A binder for this site on the hemerythrin HHE cation binding domain-containing protein from Flavobacteriaceae has to satisfy several kinds of chemistry at once. The surface is mostly helical, and it sets histidine, tryptophan and aliphatic side chains among lysines, arginines and glutamates. Covering the nonpolar parts means approaching charged groups that need either a partner or access to water.

The target sequence: MISQKPLKRIKELQPLSHDHHHGLQLCWKIKTAFSKNIDLKRIKNYINWFYKTHLKSHFELEEKFVFSVLGSANEFVEQALSDHYKLTKLFTEENDLEQTFKNIAELLEQHIRFEERTLFPEIQKIASASQLADISKFHSDENFIENNTDVFWL

The starting design, a 66-residue minibinder: QSLSADELAFAFFEAYIDSDDDDPETREELRSLLSKVIDASDDDDRELIYWAFHLFFNFMSGRSFR

This is the structural model for those sequences.
């Protein structure tokens, strides 16, 4: 029986970490699709849905309520904003899809690791109770609802 | 109280993300969690098994995504 570790993520940030968990699942779905030679249009349809339904709002919430804890001049915030810009461009790119999807899978995992290992710990150290309350208020802990219209990764 | 497959998969995510490459303690933690995900999973959860196994391989190979 493994010992149960205390959750390192404070409750106000846990919904964002759940979003990151699903982001890593997307990276796995893309890699699996390539190993199965799945038609790029099928992958693009899923990526469009994932961005529109989940990722765009996740970025917007982080930019408004999470990154503001450290401020726009903070070097970790600058990095996170740069990643959000690059990822948004990749998720909305219509050309060169094979390379685009490989870049998504690579950058998204790197970005999630950066936020989980570097940015969120800094947020937890300095965020005020009022700032944490705002994060909780504007992110419901909703379960991810999968798009099952084309389950190409199984 | 036993954890669901979903809760175990999230614990796996946390351990994976927090890990450094070549950390033997984390390797054993991930292996143990992978086993627990498998044990807790039913037919509807097989996606979680495949995903966790993929991440375990990424950890073992130094996280190169090719």
């Amino acid at each position: 029986m493994i010992s149960q570790k205390p959750l390192k993520r404070i409750k106000e940030l846990q919904p964002l970490s759940h979003d990151h968990h699903h982001g890593l699942q997307l990276c796995w779905k893309i890699k699996t699709a390539f190993s199965k030679n799945i038609d790029l249009k099928r992958i693009k349809n899923y990526i469009n849905w994932f961005y529109k339904t989940h990722l765009k709002s996740h970025f917007e919430l982080e930019e408004k309520f999470v990154f503001s804890v450290l401020g726009s001049a903070n070097e970790f915030v600058e990095q996170a904003l740069s990643d959000h810009y690059k990822l948004t461009k990749l998720f909305t790119e219509e050309n060169d899809l094979e390379q685009t999807f490989k870049n998504i899978a690579e950058l998204l995992e790197q970005h999630i690791r950066f936020e989980e290992r570097t940015l969120f710990p800094e947020i937890q150290k300095i965020a005020s109770a009022s700032q944490l309350a705002d994060i909780s208020k504007f992110h419901s802990d909703e379960n991810f609802i999968e798009n099952n219209t084309d389950v190409f990764w199984l | 109280q036993s954890l669901s497959a979903d809760e175990l998969a999230f614990a796996f995510f946390e351990a994976y993300i927090d890990s450094d490459d070549d950390d033997p303690e984390t390797r054993e933690e991930l292996r143990s969690l992978l086993s627990k995900v498998i044990d807790a999973s039913d037919d509807d959860d097989r996606e979680l098994i495949y995903w966790a196994f993929h991440l375990f391989f990424n950890f073992m190979s130094g996280r190169s995504f090719r």

Nothing here is measured: the structures are models, and every effect on binding is judged from how a structure predictor scores the interface. Each mutant alters the binder and is compared with the baseline, the best design so far.

## D18W

D18W scores far below the starting design. On the binder's first helix, D18 lies against target K8 and forms a salt bridge with it, while its backbone hydrogen-bonds to target R117. With tryptophan, the model cannot place the binder reliably. A large neutral ring probably suits this cationic spot poorly, though bulk and lost charge cannot be told apart.

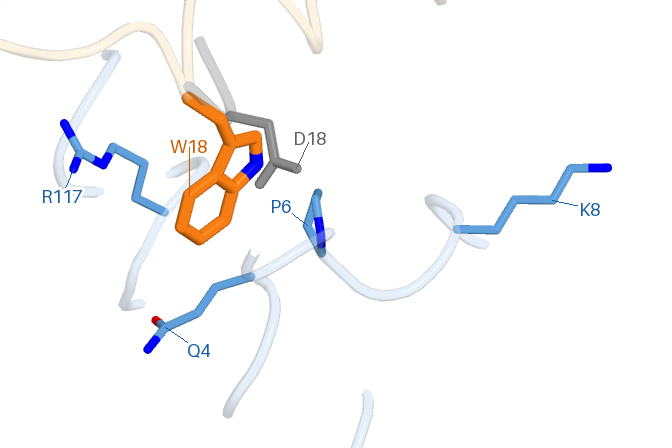
D18W near target K8 and R117, with the old side chain gray, the new one orange and target residues blue. Here and below, any dashes link polar atoms that lie close in one sampled model; the description keeps to bonds found in a majority of the models.

## E47Q and W51F

Together, E47Q and W51F are predicted to improve binding greatly. Both lie on the third helix. E47 pairs with target K29 but also holds its negative charge near target E146. Glutamine gives up the salt bridge, removes the repulsion and hydrogen-bonds to target Q25 and E146. It retains the hydrogen bond to W153 and the packing against W28, W153 and L154.

F51 keeps the tryptophan's contacts with target H21, Q25 and W28 and adds L24, which binder I17 no longer touches. Charge relief and a better-fitting ring are both plausible, and neither can take sole credit. This mutant becomes the baseline.

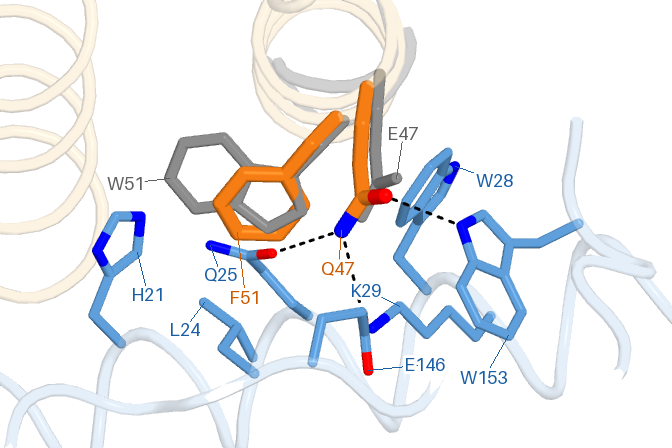
E47Q and W51F among target H21, L24, Q25, W28, K29, E146 and W153.

## H54A

H54A scores below the baseline. Alanine at this third-helix position still touches target W28, as histidine does, but the binder shifts. Its F10 gains contact with target L7 and R9, while F13 and I17 leave target I112 and I17 loses its backbone hydrogen bond to R117. A larger side chain against W28 may help hold the binder in register.

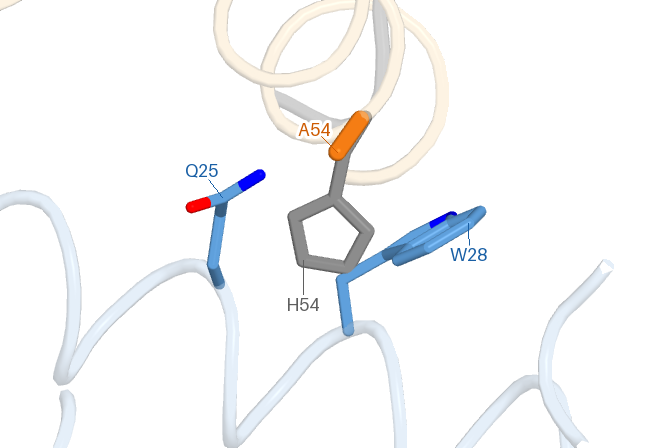
H54A beside target Q25 and W28, with the old binder laid onto the new pose.

## D20Y

D20Y is predicted to impair binding severely. D20, in the loop after the first helix, forms a salt bridge with target R117. Tyrosine cannot supply that charge, and no dependable pose emerges, which suggests that the ion pair helps anchor the loop.

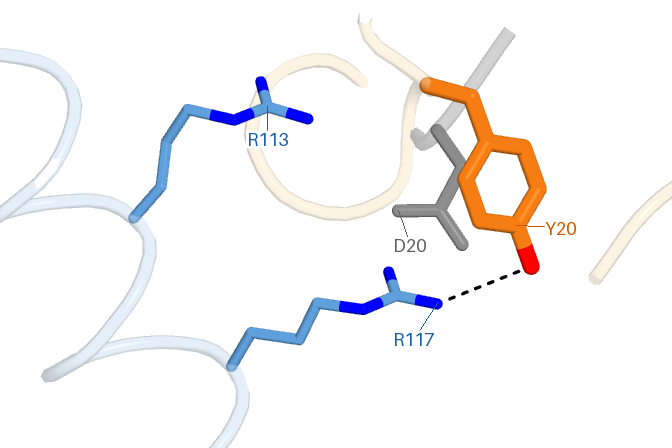
D20Y near target R113 and R117.

## A9L and D20S

Combining A9L with D20S puts the design far below the baseline. A9, on the first helix, only grazes target H21, and serine at 20 cannot reproduce the salt bridge with R117. The binder's placement is again uncertain. The shared loss of aspartate could explain both mutants at 20, but leucine may also crowd H21.

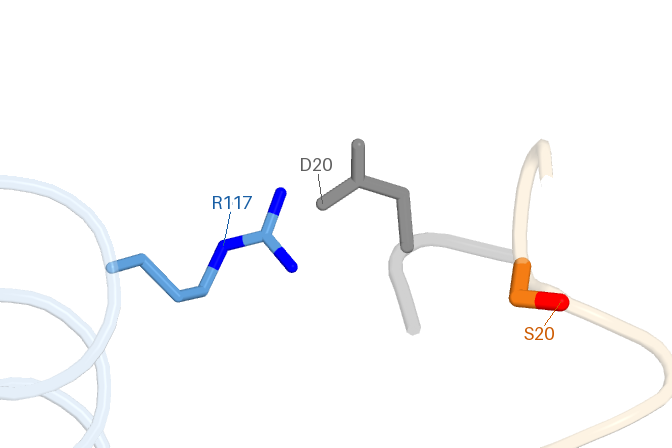
D20S near target R117, with the mutant laid onto the earlier design's pose.

## I17Q

A large drop in predicted binding follows I17Q. From the first helix, I17 packs against target I112, R113 and E116, with a backbone hydrogen bond to R117. Q17 instead touches and hydrogen-bonds to target E109, in a different pose. Arginine and glutamate have nonpolar stems, and isoleucine probably suits this patch by covering them.

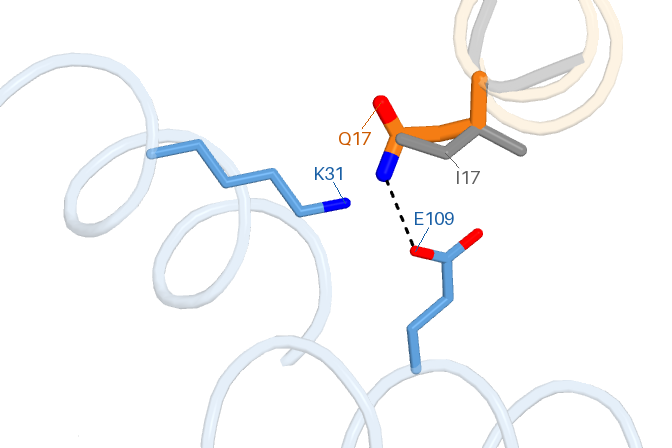
I17Q with target K31 and E109, the old binder laid onto the new pose.

## Q47D

Q47D scores below the baseline. The shorter aspartate still meets target W28, but loses the hydrogen bonds to Q25, E146 and W153 and the packing against W153 and L154. It also returns a negative charge to the vicinity of E146. Repulsion and lost contact probably both contribute.

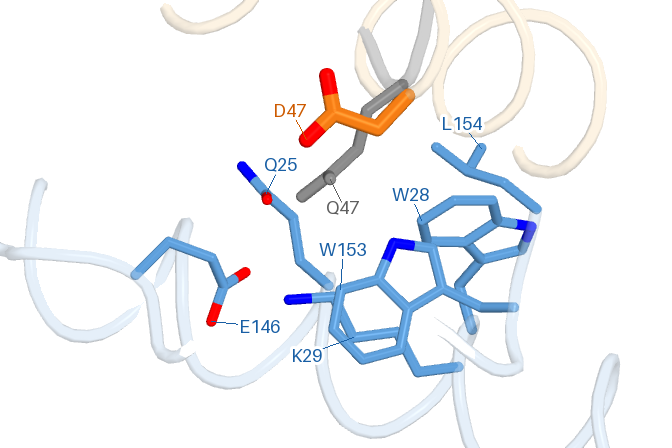
Q47D among target Q25, W28, K29, E146, W153 and L154.

## Y50V and H54W

With Y50V and H54W, predicted binding is essentially unchanged, and the baseline stays. On the third helix, valine preserves the tyrosine's contacts with target W28 and L154, while W54 keeps W28 and adds K31. Both positions may tolerate a change in size, or a gain at one may offset a loss at the other.

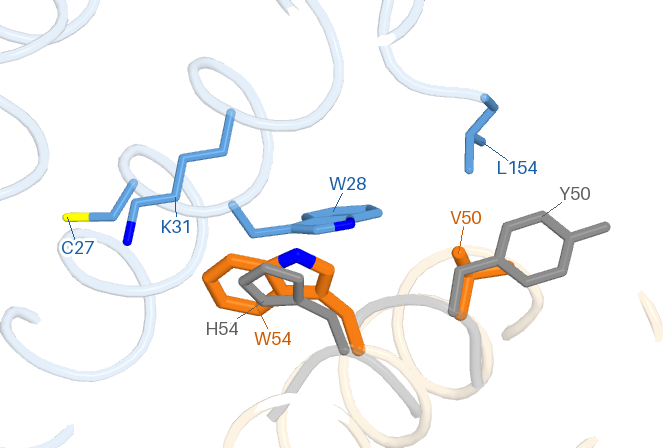
Y50V and H54W beside target C27, W28, K31 and L154.

## A9S

A9S is predicted to improve binding. Where alanine only brushes target H21, serine forms a hydrogen bond to it. The hydroxyl offers the histidine a polar partner with little added bulk, a likely source of the gain. Binder Q47 loses its hydrogen bonds to target Q25 and E146, so these appear dispensable. S9 joins Q47 and F51 in the baseline.

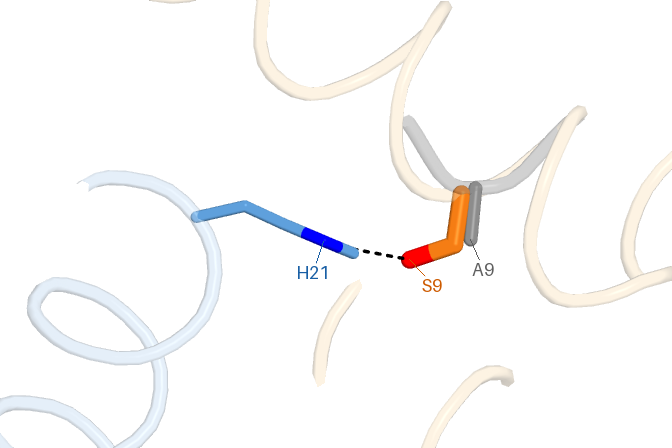
A9S beside target H21.

## D22R and R63G

The pair D22R and R63G scores far below the baseline. Neither loop position touches the target consistently, before or after, yet the binder adopts another pose. Direct contacts do not explain this, although reversing a charge or adding a flexible glycine could alter the binder itself.

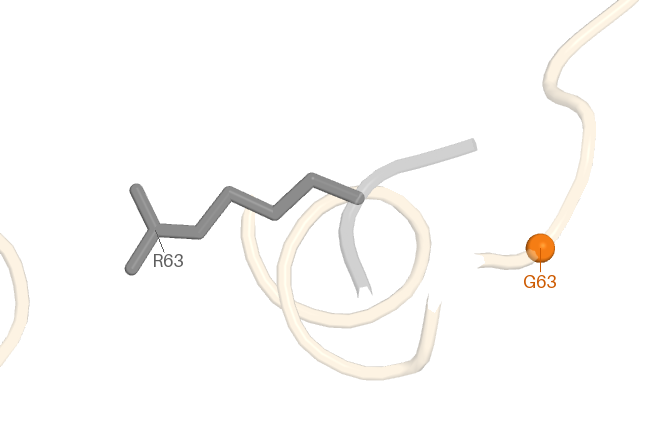
R63G, with the old binder laid onto the new pose and no target residue close enough to draw.

## Y50L

Y50L scores level with the baseline and is not kept. Leucine stays against target W28 but loses L154. Elsewhere, binder I17 gains packing against target R117, and S19 loses its backbone hydrogen bond to it. As with valine, position 50 seems to manage without an aromatic ring.

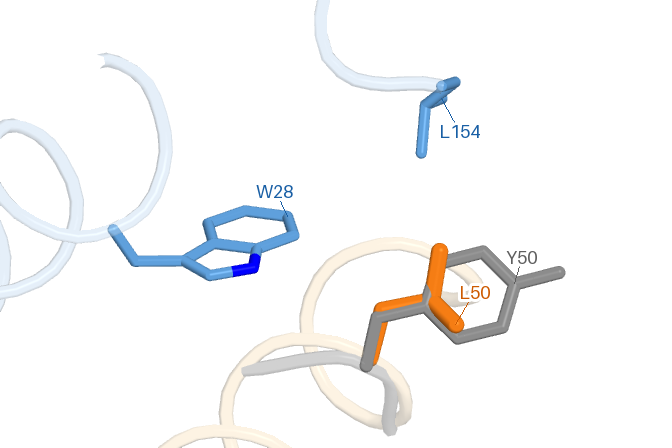
Y50L beside target W28 and L154.

## G62R

G62R makes no appreciable difference to predicted binding. The loop glycine has no lasting target contact, whereas arginine brings a like charge near target R113. Binder I17 loses its backbone hydrogen bond to R117, and F65 leaves target K31 and A105. These changes appear tolerated, but the baseline keeps its glycine.

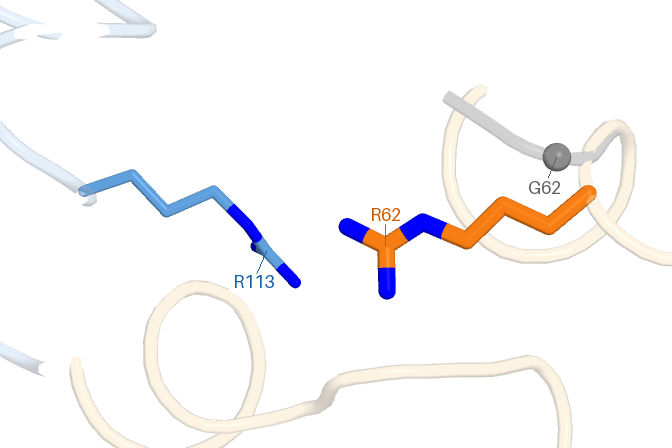
G62R near target R113.

## A11L and G62R

When A11L accompanies G62R, the design falls far below the baseline. The pose changes, although neither position holds a steady target contact before or after. Because G62R alone is neutral, suspicion falls on the first-helix leucine or on the combination.

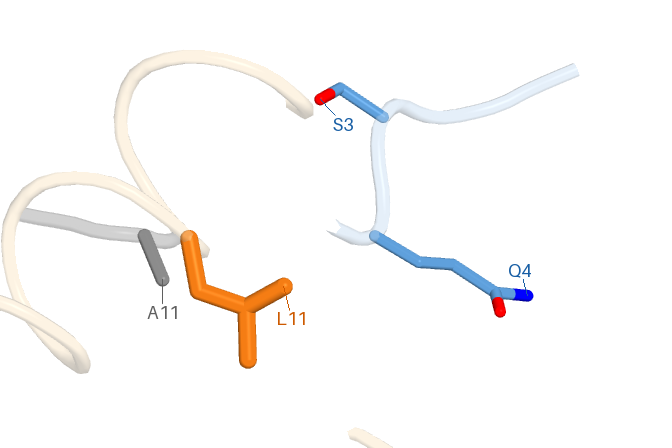
A11L with target S3 and Q4.

## E14M

E14M scores on a par with the baseline and is not carried forward. On the first helix, E14 rests against target K8, while methionine only skims R9, S17 and E116. Binder H54 and F65 lose contact with target K31, and F65 with A105. The negative charge at 14 appears unnecessary.

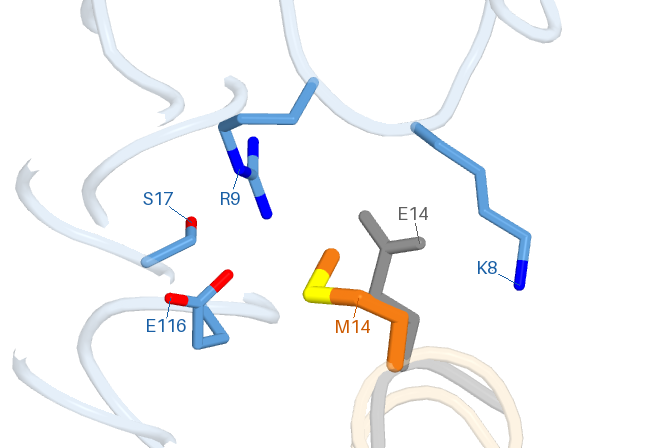
E14M among target K8, R9, S17 and E116.

## A11L

On its own, A11L is predicted to impair binding sharply, so it suffices to explain the earlier double mutant. A11 has no consistent target contact, and leucine makes only glancing ones with target Q4 and L7. The binder shifts, gaining a hydrogen bond from its D6 to target H18, but the backbones of I17, D18 and S19 all lose their bonds to R117. The extra bulk may disturb how the first helix sits.

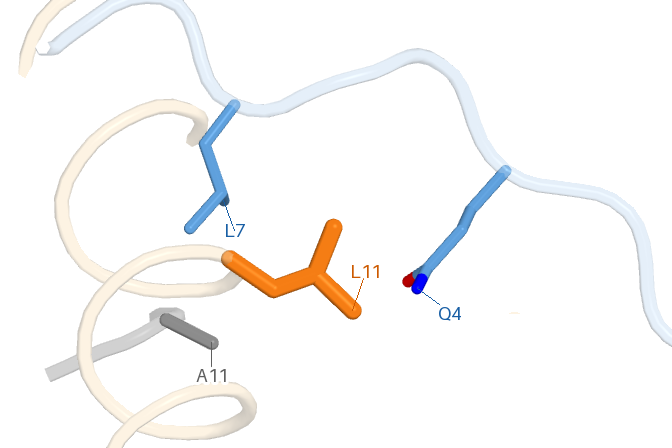
A11L near target Q4 and L7.

## L30M and Q47S

L30M with Q47S leaves predicted binding about where it was, and neither is kept. Position 30, on the second helix, makes no steady target contact with either side chain. S47 loses target L154 but retains W28 and the hydrogen bond to W153. Binder H54 and F65 again leave target K31, and F65 leaves A105. Set beside aspartate, serine suggests that neutrality and the W153 bond matter more than length.

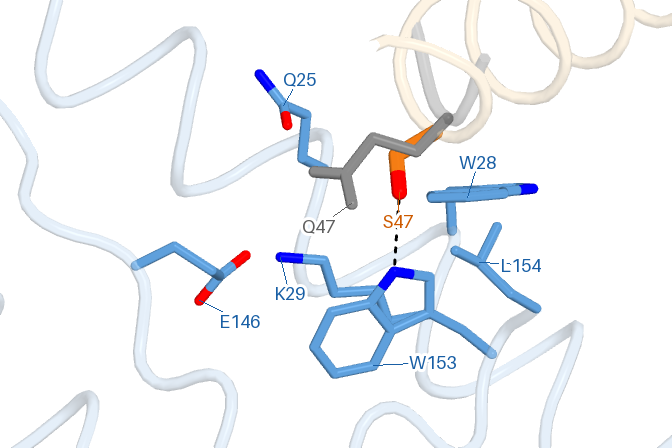
Q47S among target Q25, W28, K29, E146, W153 and L154.

## What the target asks of a binder

The best design carries A9S, E47Q and W51F. It scores far above the start, and its interface is predicted with confidence.

Its sequence: QSLSADELSFAFFEAYIDSDDDDPETREELRSLLSKVIDASDDDDRQLIYFAFHLFFNFMSGRSFR

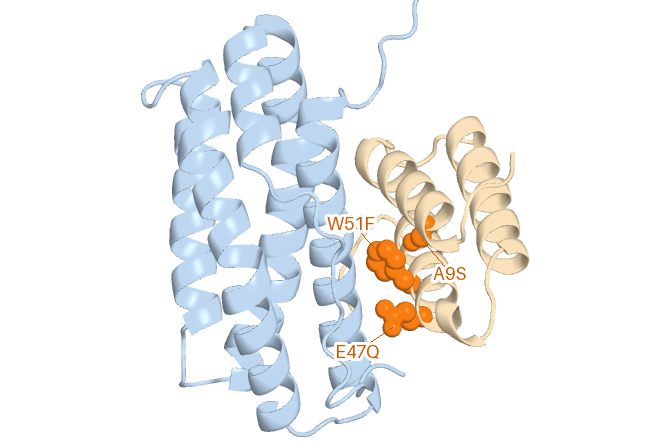
The final complex, with the target pale blue, the binder pale orange and side chains that differ from the start as orange spheres.

The predictions favor a first helix with a small hydrogen-bonding residue at 9 for target H21 and a hydrophobe at 17 against the stems of R113 and E116. Between them, binder F10 and F13, never varied, cover the target's histidines and neighboring nonpolar surface. Aspartate is favored over the alternatives tried at 18 and 20, where D20 pairs with target R117 and the backbone of residues 17 to 19 hydrogen-bonds to it.

On the third helix, the models favor a neutral polar residue at 47 for target W153, together with phenylalanine at 51 against H21, L24, Q25 and W28. Position 50 accepts aromatic or aliphatic packing on W28, while 54 appears to need more than a methyl group.

The predictions argue against negative charge at 47, a polar replacement at 17, loss of the acid at 20, and added bulk at 11 or 18. Positions outside the interface also call for care, since A11L and the D22R and R63G pair both move the modelled binder.